Scientist: The target is a winged helix-turn-helix transcriptional regulator from Gammaproteobacteria: MKDIVFRNDKPENHSGYLLWQITNMRQKLLNNALKKIELTYPQFIIISGIQWLNTNTELVNQVKLIHFTKMDKSVVSSVLKSLEKRGLVIRQVDPLDTRAKTLQLSAEGLSQMKNALAIVKGIDDVFFDESKFDIQQFNSTIIELIKENSD

The starting design is a 94-residue minibinder: HDHDDDDDDAEDLAEERAINAEIEARLDAFERKLEANRGRLSPEWREMAESKLAQARALLAIRKANPGEDHDQSDYELFNLLQFFKYFEYYYLN

Backbone model:
């Protein structure tokens, strides 16, 4: 006798897979829309993460950014390299630890983040269209799941 | 026109190679874990994981063949694929 895990079970019957799939569908829509301002979705996440952390902490480094965004370390490194080359992110030596670098947005980086936020809002208004879907119930369920798994 | 491009280029290429090597190591680790669990997966799950692994390896090969180029699109695609591998390992591969 052998346990046939997931026999007759399809990916669409699993809430975890559905969450992963819908997240990727949204990310694809955002990535395509962000091309209008020459950004990718991971670039938007990094820019927004840097600004959020700068607002809420005094010094932002790559380790904090990886923790905050939950992004893969190698992807974060590659995205930061691209953003710095384009002049959207500034990387400076940490005055308290010369082996570390701090991160902040340039003026152009901040301007691009604001443009990106408007695009993201426009996509999300359609993706989470309250006239077509019960978004209030969706949010309520997600909040309960978060509460049950938080401590 | 006073630019120190040569030193920055060499350092940039070295960092790029290190990033690619890290990605490759993660794909290799995922492949080993996938193979170790092959008998526990339905054909649909197995085919999905293998297809995404093949996509990630193809992207990495393109990055390696084009050093110093713009990697924005491959960064986006790898962002998604590496998230899938983390998800898949967590829920289905131990």
């Amino acid at each position: 006798m052998k346990d046939i895990v997931f026999r007759n079970d399809k990916p669409e019957n699993h809430s975890g897979y559905l969450l992963w799939q819908i997240t990727n569908m949204r990310q694809k829509l955002l990535n395509n829309a962000l091309k209008k301002i020459e950004l990718t979705y991971p670039q938007f996440i990094i820019i927004s993460g840097i600004q959020w952390l700068n607002t809420n902490t005094e010094l932002v480094n790559q380790v904090k950014l990886i923790h905050f965004t939950k992004m893969d370390k190698s992807v974060v490194s590659s995205v930061l390299k691209s953003l710095e080359k384009r002049g959207l992110v500034i990387r400076q030596v940490d005055p308290l630890d010369t082996r570390a670098k701090t991160l902040q947005l340039s003026a152009e980086g901040l301007s691009q983040m604001k443009n990106a936020l408007a695009i993201v809002k426009g996509i999300d208004d359609v993706f989470f269209d309250e006239s077509k879907f019960d978004i209030q119930q969706f949010n309520s369920t997600i909040i309960e799941l978060i509460k049950e798994n938080s401590d | 026109h006073d630019h120190d491009d040569d030193d920055d280029d060499a350092e940039d290429l070295a960092e790029e190679r290190a990033i690619n090597a890290e990605i490759e190591a993660r794909l290799d680790a995922f492949e080993r874990k996938l193979e170790a669990n092959r008998g526990r997966l339905s054909p649909e799950w197995r085919e999905m994981a293998e297809s995404k692994l093949a996509q990630a390896r193809a992207l990495l090969a393109i990055r390696k063949a084009n050093p110093g180029e713009d990697h924005d699109q491959s960064d986006y695609e790898l962002f998604n694929l590496l998230q899938f591998f983390k998800y898949f390992e967590y829920y289905y591969l131990n």

Where do they meet?

Colleague: Binder helices 1 and 3 flank a target helix bearing Ser74, Ser78 and Lys81. Helix 3 also reaches target Tyr41, Pro42 and Trp20, while helix 2 approaches Phe6 and Tyr17. However plausible, these structures and binding effects are computed, not measured.

Scientist: How would Phe79Met in binder helix 3 change the interaction?

Colleague: It is predicted to change little, so Phe79 stays. Methionine keeps the contacts with target Tyr41, Pro42, Met71 and Val75, and binder Tyr76 picks up the lost Gln27. This largely nonpolar patch apparently accepts a flexible chain as well as a ring.

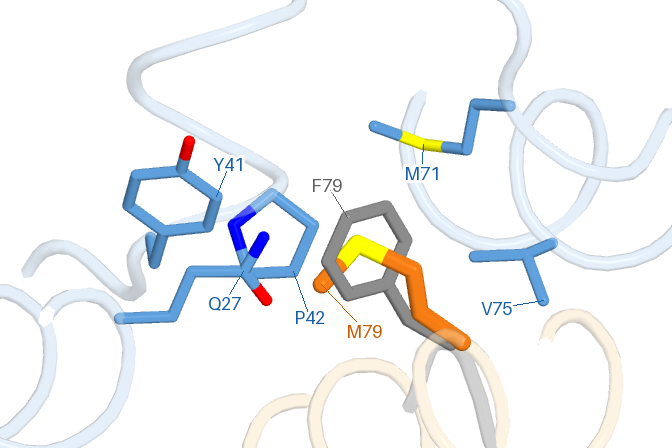
Phe79Met near target Tyr41, Pro42 and Met71, with the old side chain gray, the new one orange and target residues blue. These views use one predicted model apiece and draw its polar contacts as dashes; some don't hold up in repeat predictions, and the text doesn't count them.

Scientist: If built, would Ile23Leu in helix 1 beat the current lead?

Colleague: Probably not; they are predicted to be even, and Ile23 stays. Both isomers rest against target Ser74, so the position of the branch seems unimportant.

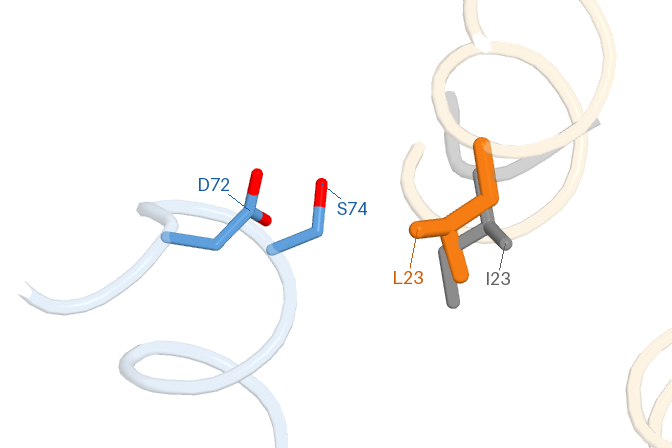
Ile23Leu near target Asp72 and Ser74.

Scientist: Which way does binding move with Tyr76His in helix 3?

Colleague: Downward, in the prediction, so Tyr76 remains. Tyrosine lies against target Asn31, Tyr41 and Pro42. Histidine adds a hydrogen bond to Asn31 but loses Tyr41, suggesting that coverage by a larger ring is worth more than that bond.

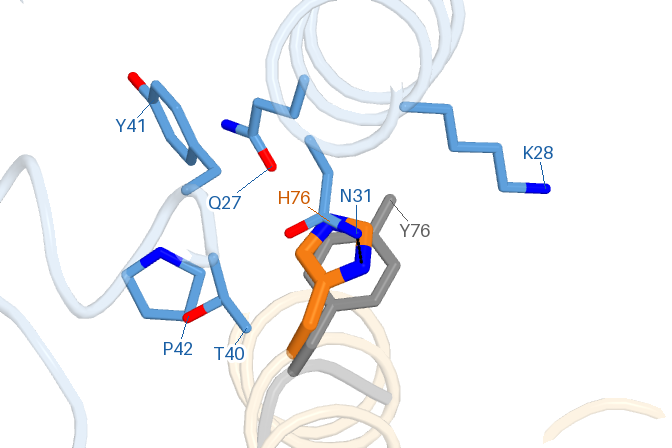
Tyr76His near target Asn31, Tyr41 and Pro42.

Scientist: Is Lys86Tyr, also in helix 3, tolerated?

Colleague: Yes, with predicted affinity unchanged, and it is not adopted. Lysine only grazes target Lys70 and tyrosine finds no lasting partner, so little seems to be at stake.

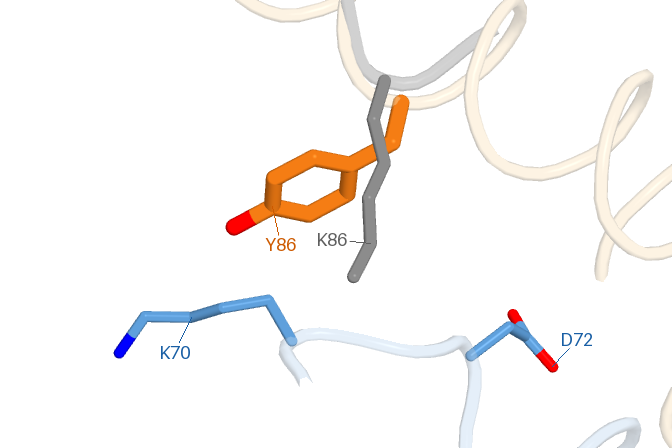
Lys86Tyr near target Lys70 and Asp72.

Scientist: What would Glu16Asp in helix 1 and Tyr87Phe in helix 3 do together?

Colleague: They are predicted to strengthen binding, and both enter the current lead. Glu16 has no stable partner, whereas the shorter aspartate forms a salt bridge with target Lys81. Phe87 gives up a hydrogen bond to the target's Tyr17 backbone but lies against Gly16, Tyr17 and Trp20. Binder Asp12 also gains a salt bridge with target Lys85. Either replacement could be responsible.

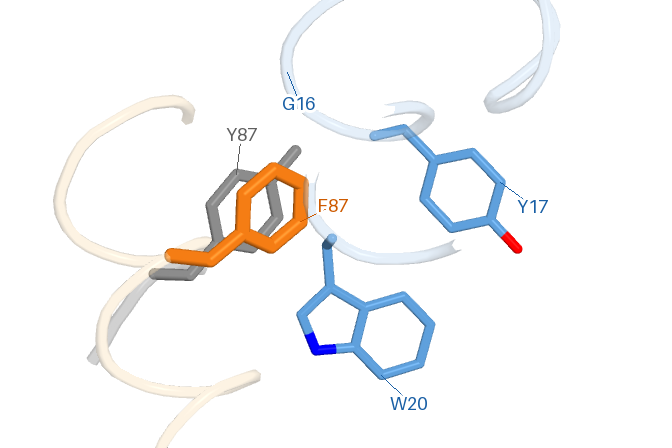
Tyr87Phe near target Gly16, Tyr17 and Trp20.

Scientist: Would Asp75Glu with Phe87Tyr, both in helix 3, outdo that design?

Colleague: No, the pair is predicted to fall far short and is dropped. Tyr87 recovers its hydrogen bond. Glu75 keeps aspartate's bond to target Ser78 and adds bonds to Ser82 and the Val79 backbone, but binder Asp72 loses its own bond to Ser82. The longer acid may displace its neighbor, though this round cannot separate the replacements.

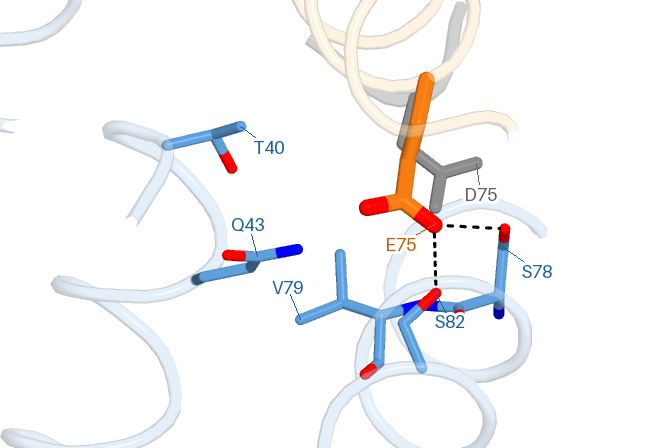
Asp75Glu near target Ser78, Val79 and Ser82.

Scientist: In which direction do Arg40Trp in helix 1 and Phe84Leu in helix 3 take binding?

Colleague: Predicted binding deteriorates, so neither is kept. Arg40's hydrogen bond to the target's Lys2 backbone gives way to tryptophan resting on Met1 and Lys2. Leu84 still meets target Trp20, but without an aromatic face. Either change might account for the loss.

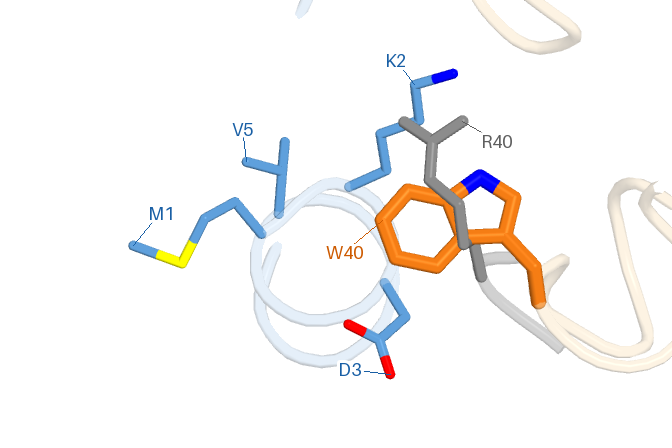
Arg40Trp near target Met1 and Lys2.

Scientist: Can helix 3 take Asp75Trp and Leu82Phe without losing affinity?

Colleague: No, the predicted loss is large, and both are set aside. Asp75 sits against target Ser78 and Val79, and Leu82 against target Asp72. The variant cannot be placed reliably on the target, so its contacts are unknown. Crowding by a bulky indole where a small acid fits is one possibility.

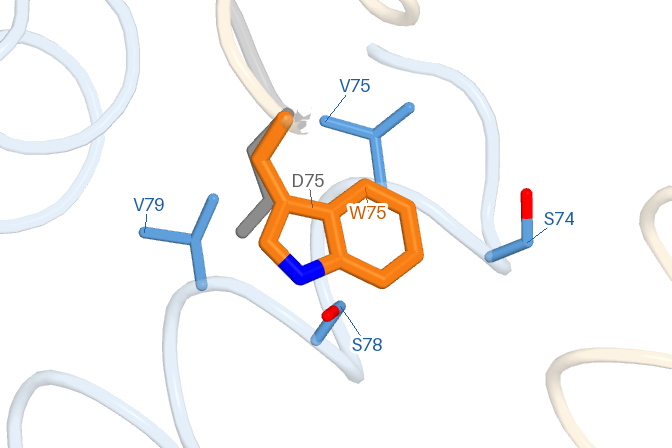
Asp75Trp near target Val75, Ser78 and Val79.

Scientist: How would Arg63Gln in helix 2 affect the interaction?

Colleague: It is expected to weaken it, so Arg63 stays. Arginine hydrogen-bonds to target Ser78, while the shorter, neutral glutamine holds on to nothing. Binder Asp75 also loses its close fit against Ser78 and Val79, so arginine may help position that acid.

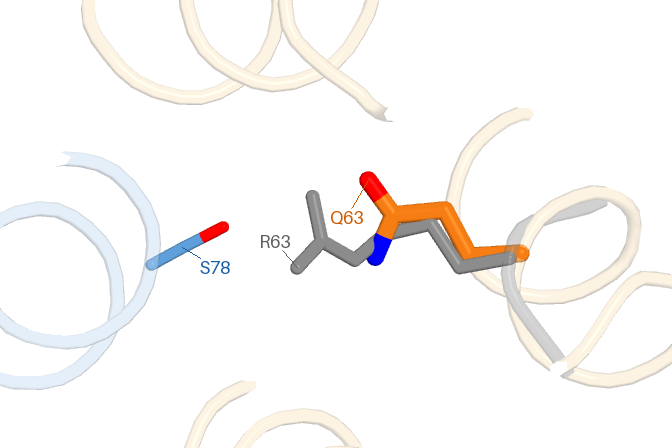
Arg63Gln near target Ser78.

Scientist: Would Leu82Phe alone beat the current lead?

Colleague: Most likely, yes: predicted binding improves, and Phe82 is carried forward. Leucine touches only target Asp72, while the ring also reaches Val75, which binder Phe79 gives up. It may fill this space better. That also implicates Asp75Trp in the earlier pair's large loss.

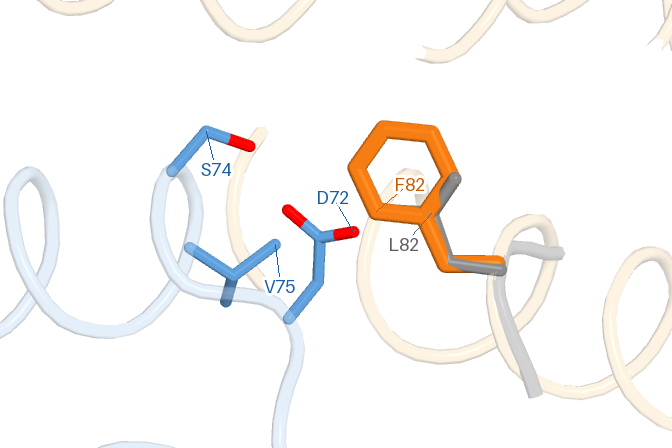
Leu82Phe near target Asp72, Ser74 and Val75.

Scientist: Does binding go up or down with Asp12Gly in helix 1 and Tyr76Phe in helix 3?

Colleague: Neither, as modelled, and the current lead stands. Glycine keeps the backbone hydrogen bond to target Lys81 but loses the salt bridges to Lys81 and Lys85, the latter passing to binder Asp70. Phe76 adds target Gln27, Lys28 and Tyr41 to tyrosine's Asn31 and Pro42. Both replacements could be harmless, or they could cancel.

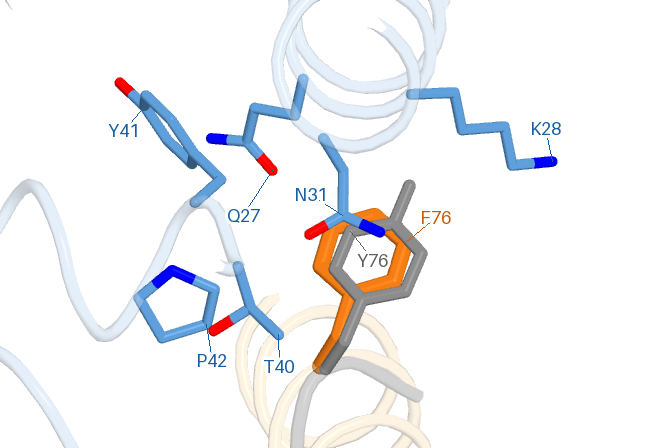
Tyr76Phe near target Gln27, Lys28, Asn31, Tyr41 and Pro42.

Scientist: Is Phe82Met tolerated?

Colleague: Yes, with no predicted change in affinity, so Phe82 stays. Methionine touches target Asp72 but not Val75, much like leucine. The Val75 contact therefore cannot fully explain phenylalanine's advantage over leucine; reach or shape may matter.

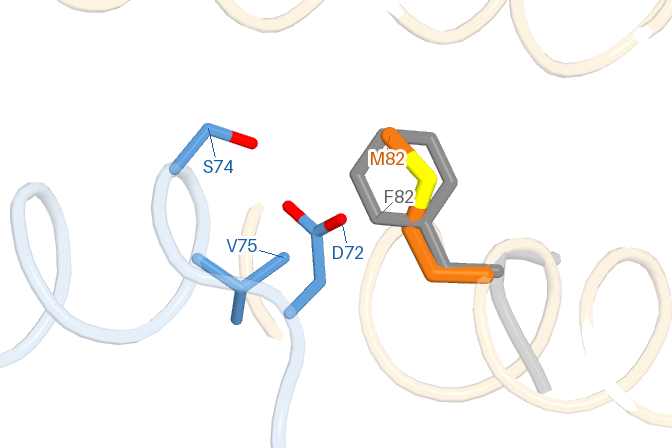
Phe82Met near target Asp72 and Val75.

Scientist: What would Asp12Ser and Glu15Asp in helix 1 do?

Colleague: Probably nothing to predicted binding, and neither is adopted. Ser12 trades two salt bridges for a hydrogen bond to target Lys81, keeping its backbone bond. Asp15 still touches Lys81 but loses glutamate's bridge to target Arg91. New bridges, from binder Asp70 to target Lys85 and binder Lys86 to target Asp72, may compensate.

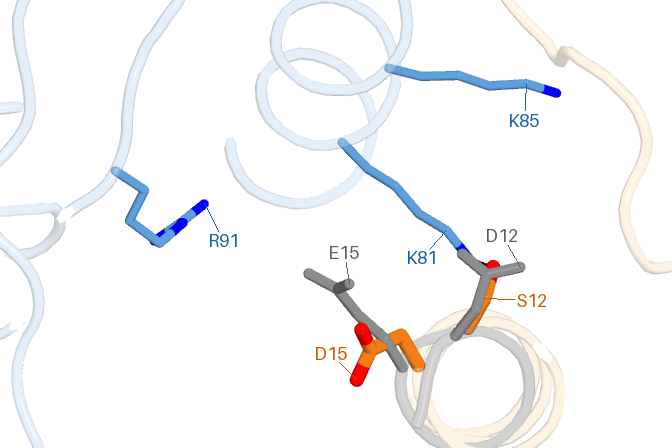
Asp12Ser and Glu15Asp near target Lys81, Lys85 and Arg91.

Scientist: Would a variant with Phe79Tyr and Phe87Ile come out ahead?

Colleague: Probably not; it is predicted to fall short, so both phenylalanines remain. Tyr79 preserves the contacts with target Gln27, Tyr41, Pro42 and Met71, while Ile87 lets go of Gly16, Tyr17 and Trp20. Losing that ring is the visible suspect, though the added hydroxyl could also carry a cost.

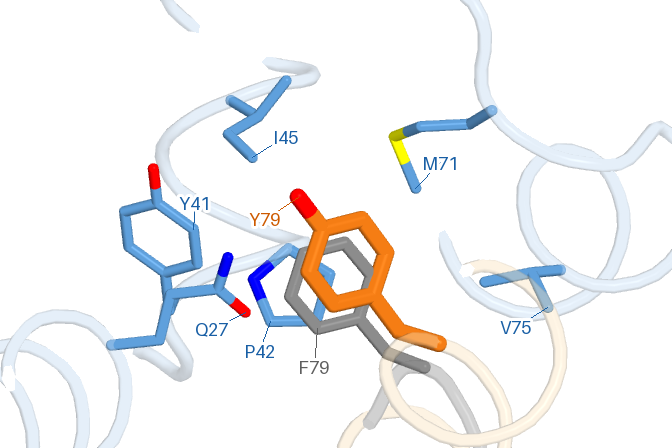
Phe79Tyr near target Gln27, Tyr41, Pro42 and Met71.

Scientist: Which way do Asp75Glu and Phe82Trp move binding?

Colleague: Sharply downward in the prediction, and neither is kept. Trp82 retains target Asp72 and Val75 and adds a hydrogen bond to Ser74. Glu75 again bonds to target Ser82 while binder Asp72 loses that partner. The repeat casts suspicion on glutamate, although it is never tested alone.

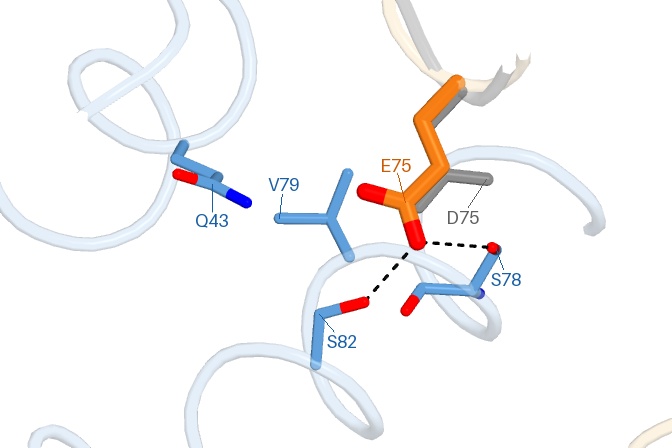
Asp75Glu near target Gln43, Ser78, Val79 and Ser82.

Scientist: Are Glu22Met in helix 1 and Trp45Leu in helix 2 tolerated?

Colleague: Yes, and predicted affinity even improves, so both join the current lead. Met22 lies along target Lys73 and Ser74 as glutamate does, minus the salt bridge to Lys73. Leu45 abandons tryptophan's contacts with target Phe6 and Tyr17. These losses do not explain the gain, and neither replacement can be credited alone.

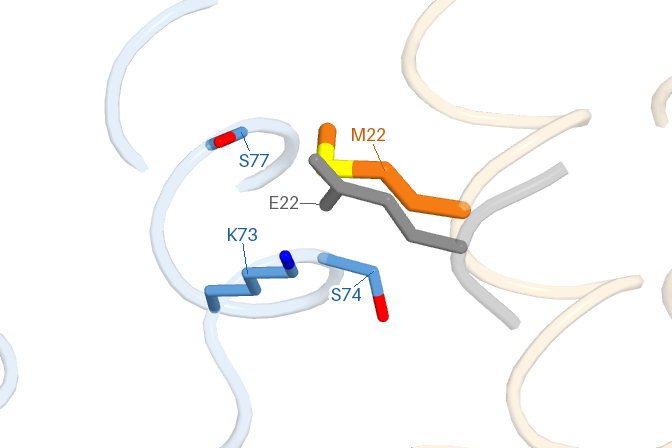
Glu22Met near target Lys73, Ser74 and Ser77.

Scientist: How would Tyr76Phe with Phe79His change the interaction?

Colleague: It is predicted to weaken it greatly, so both are dropped. Tyr76 and Phe79 cover target Pro42 and its surroundings, but the variant yields no trustworthy arrangement to compare. Since Phe76 appears in an earlier neutral pair, the likelier cause is polar histidine facing target Tyr41, Pro42 and Met71.

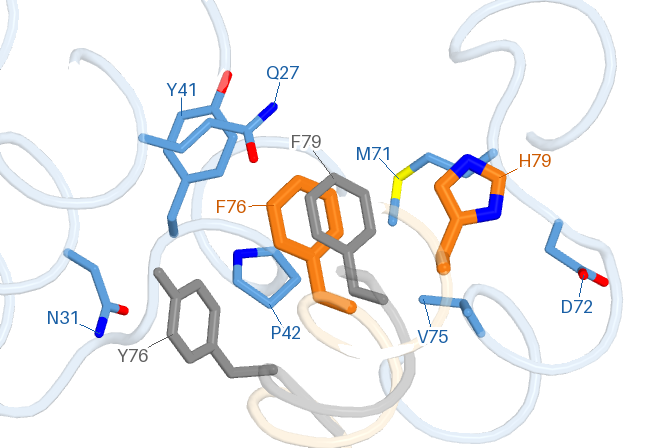
Tyr76Phe and Phe79His near target Asn31, Tyr41, Pro42 and Met71.

Scientist: Which design is best overall?

Colleague: The one carrying Glu16Asp, Glu22Met, Trp45Leu, Leu82Phe and Tyr87Phe, which is predicted to bind far better than the start, with a confidently modelled interface: HDHDDDDDDAEDLAEDRAINAMIEARLDAFERKLEANRGRLSPELREMAESKLAQARALLAIRKANPGEDHDQSDYELFNLFQFFKFFEYYYLN

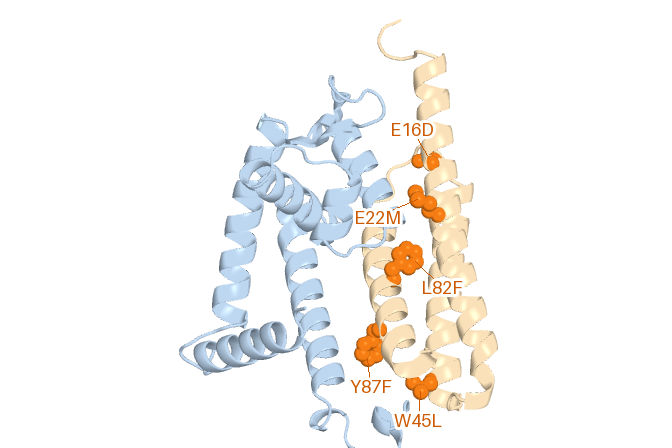
The final complex, with the target pale blue, the binder pale orange and side chains that differ from the start as orange spheres.

Scientist: So what does this target want from a binder?

Colleague: The predictions favor a nonpolar face on binder helix 3. That means tyrosine or probably phenylalanine at 76 over target Pro42, phenylalanine or methionine at 79 against Tyr41 and Met71, and either of those two at 82 beside the target's Asp72. Rings at 84 and 87 seem to suit target Trp20, though that evidence comes from paired replacements.

They also favor a closely fitted polar cluster, with binder Arg63 and Asp75 bonding to target Ser78, and binder Asp72 to Gln43 and Ser82. Helix 1 acids face target Lys81, Lys85 and Arg91, but the bridges from 12 and 15 appear replaceable, and the best design does without Glu22 and Trp45.

The predictions argue against glutamine at 63, histidine at 76 and probably 79, and, by inference, anything larger than aspartate at 75. Added hydrogen bonds do not reliably improve predicted binding here, especially when they come at the expense of an existing contact.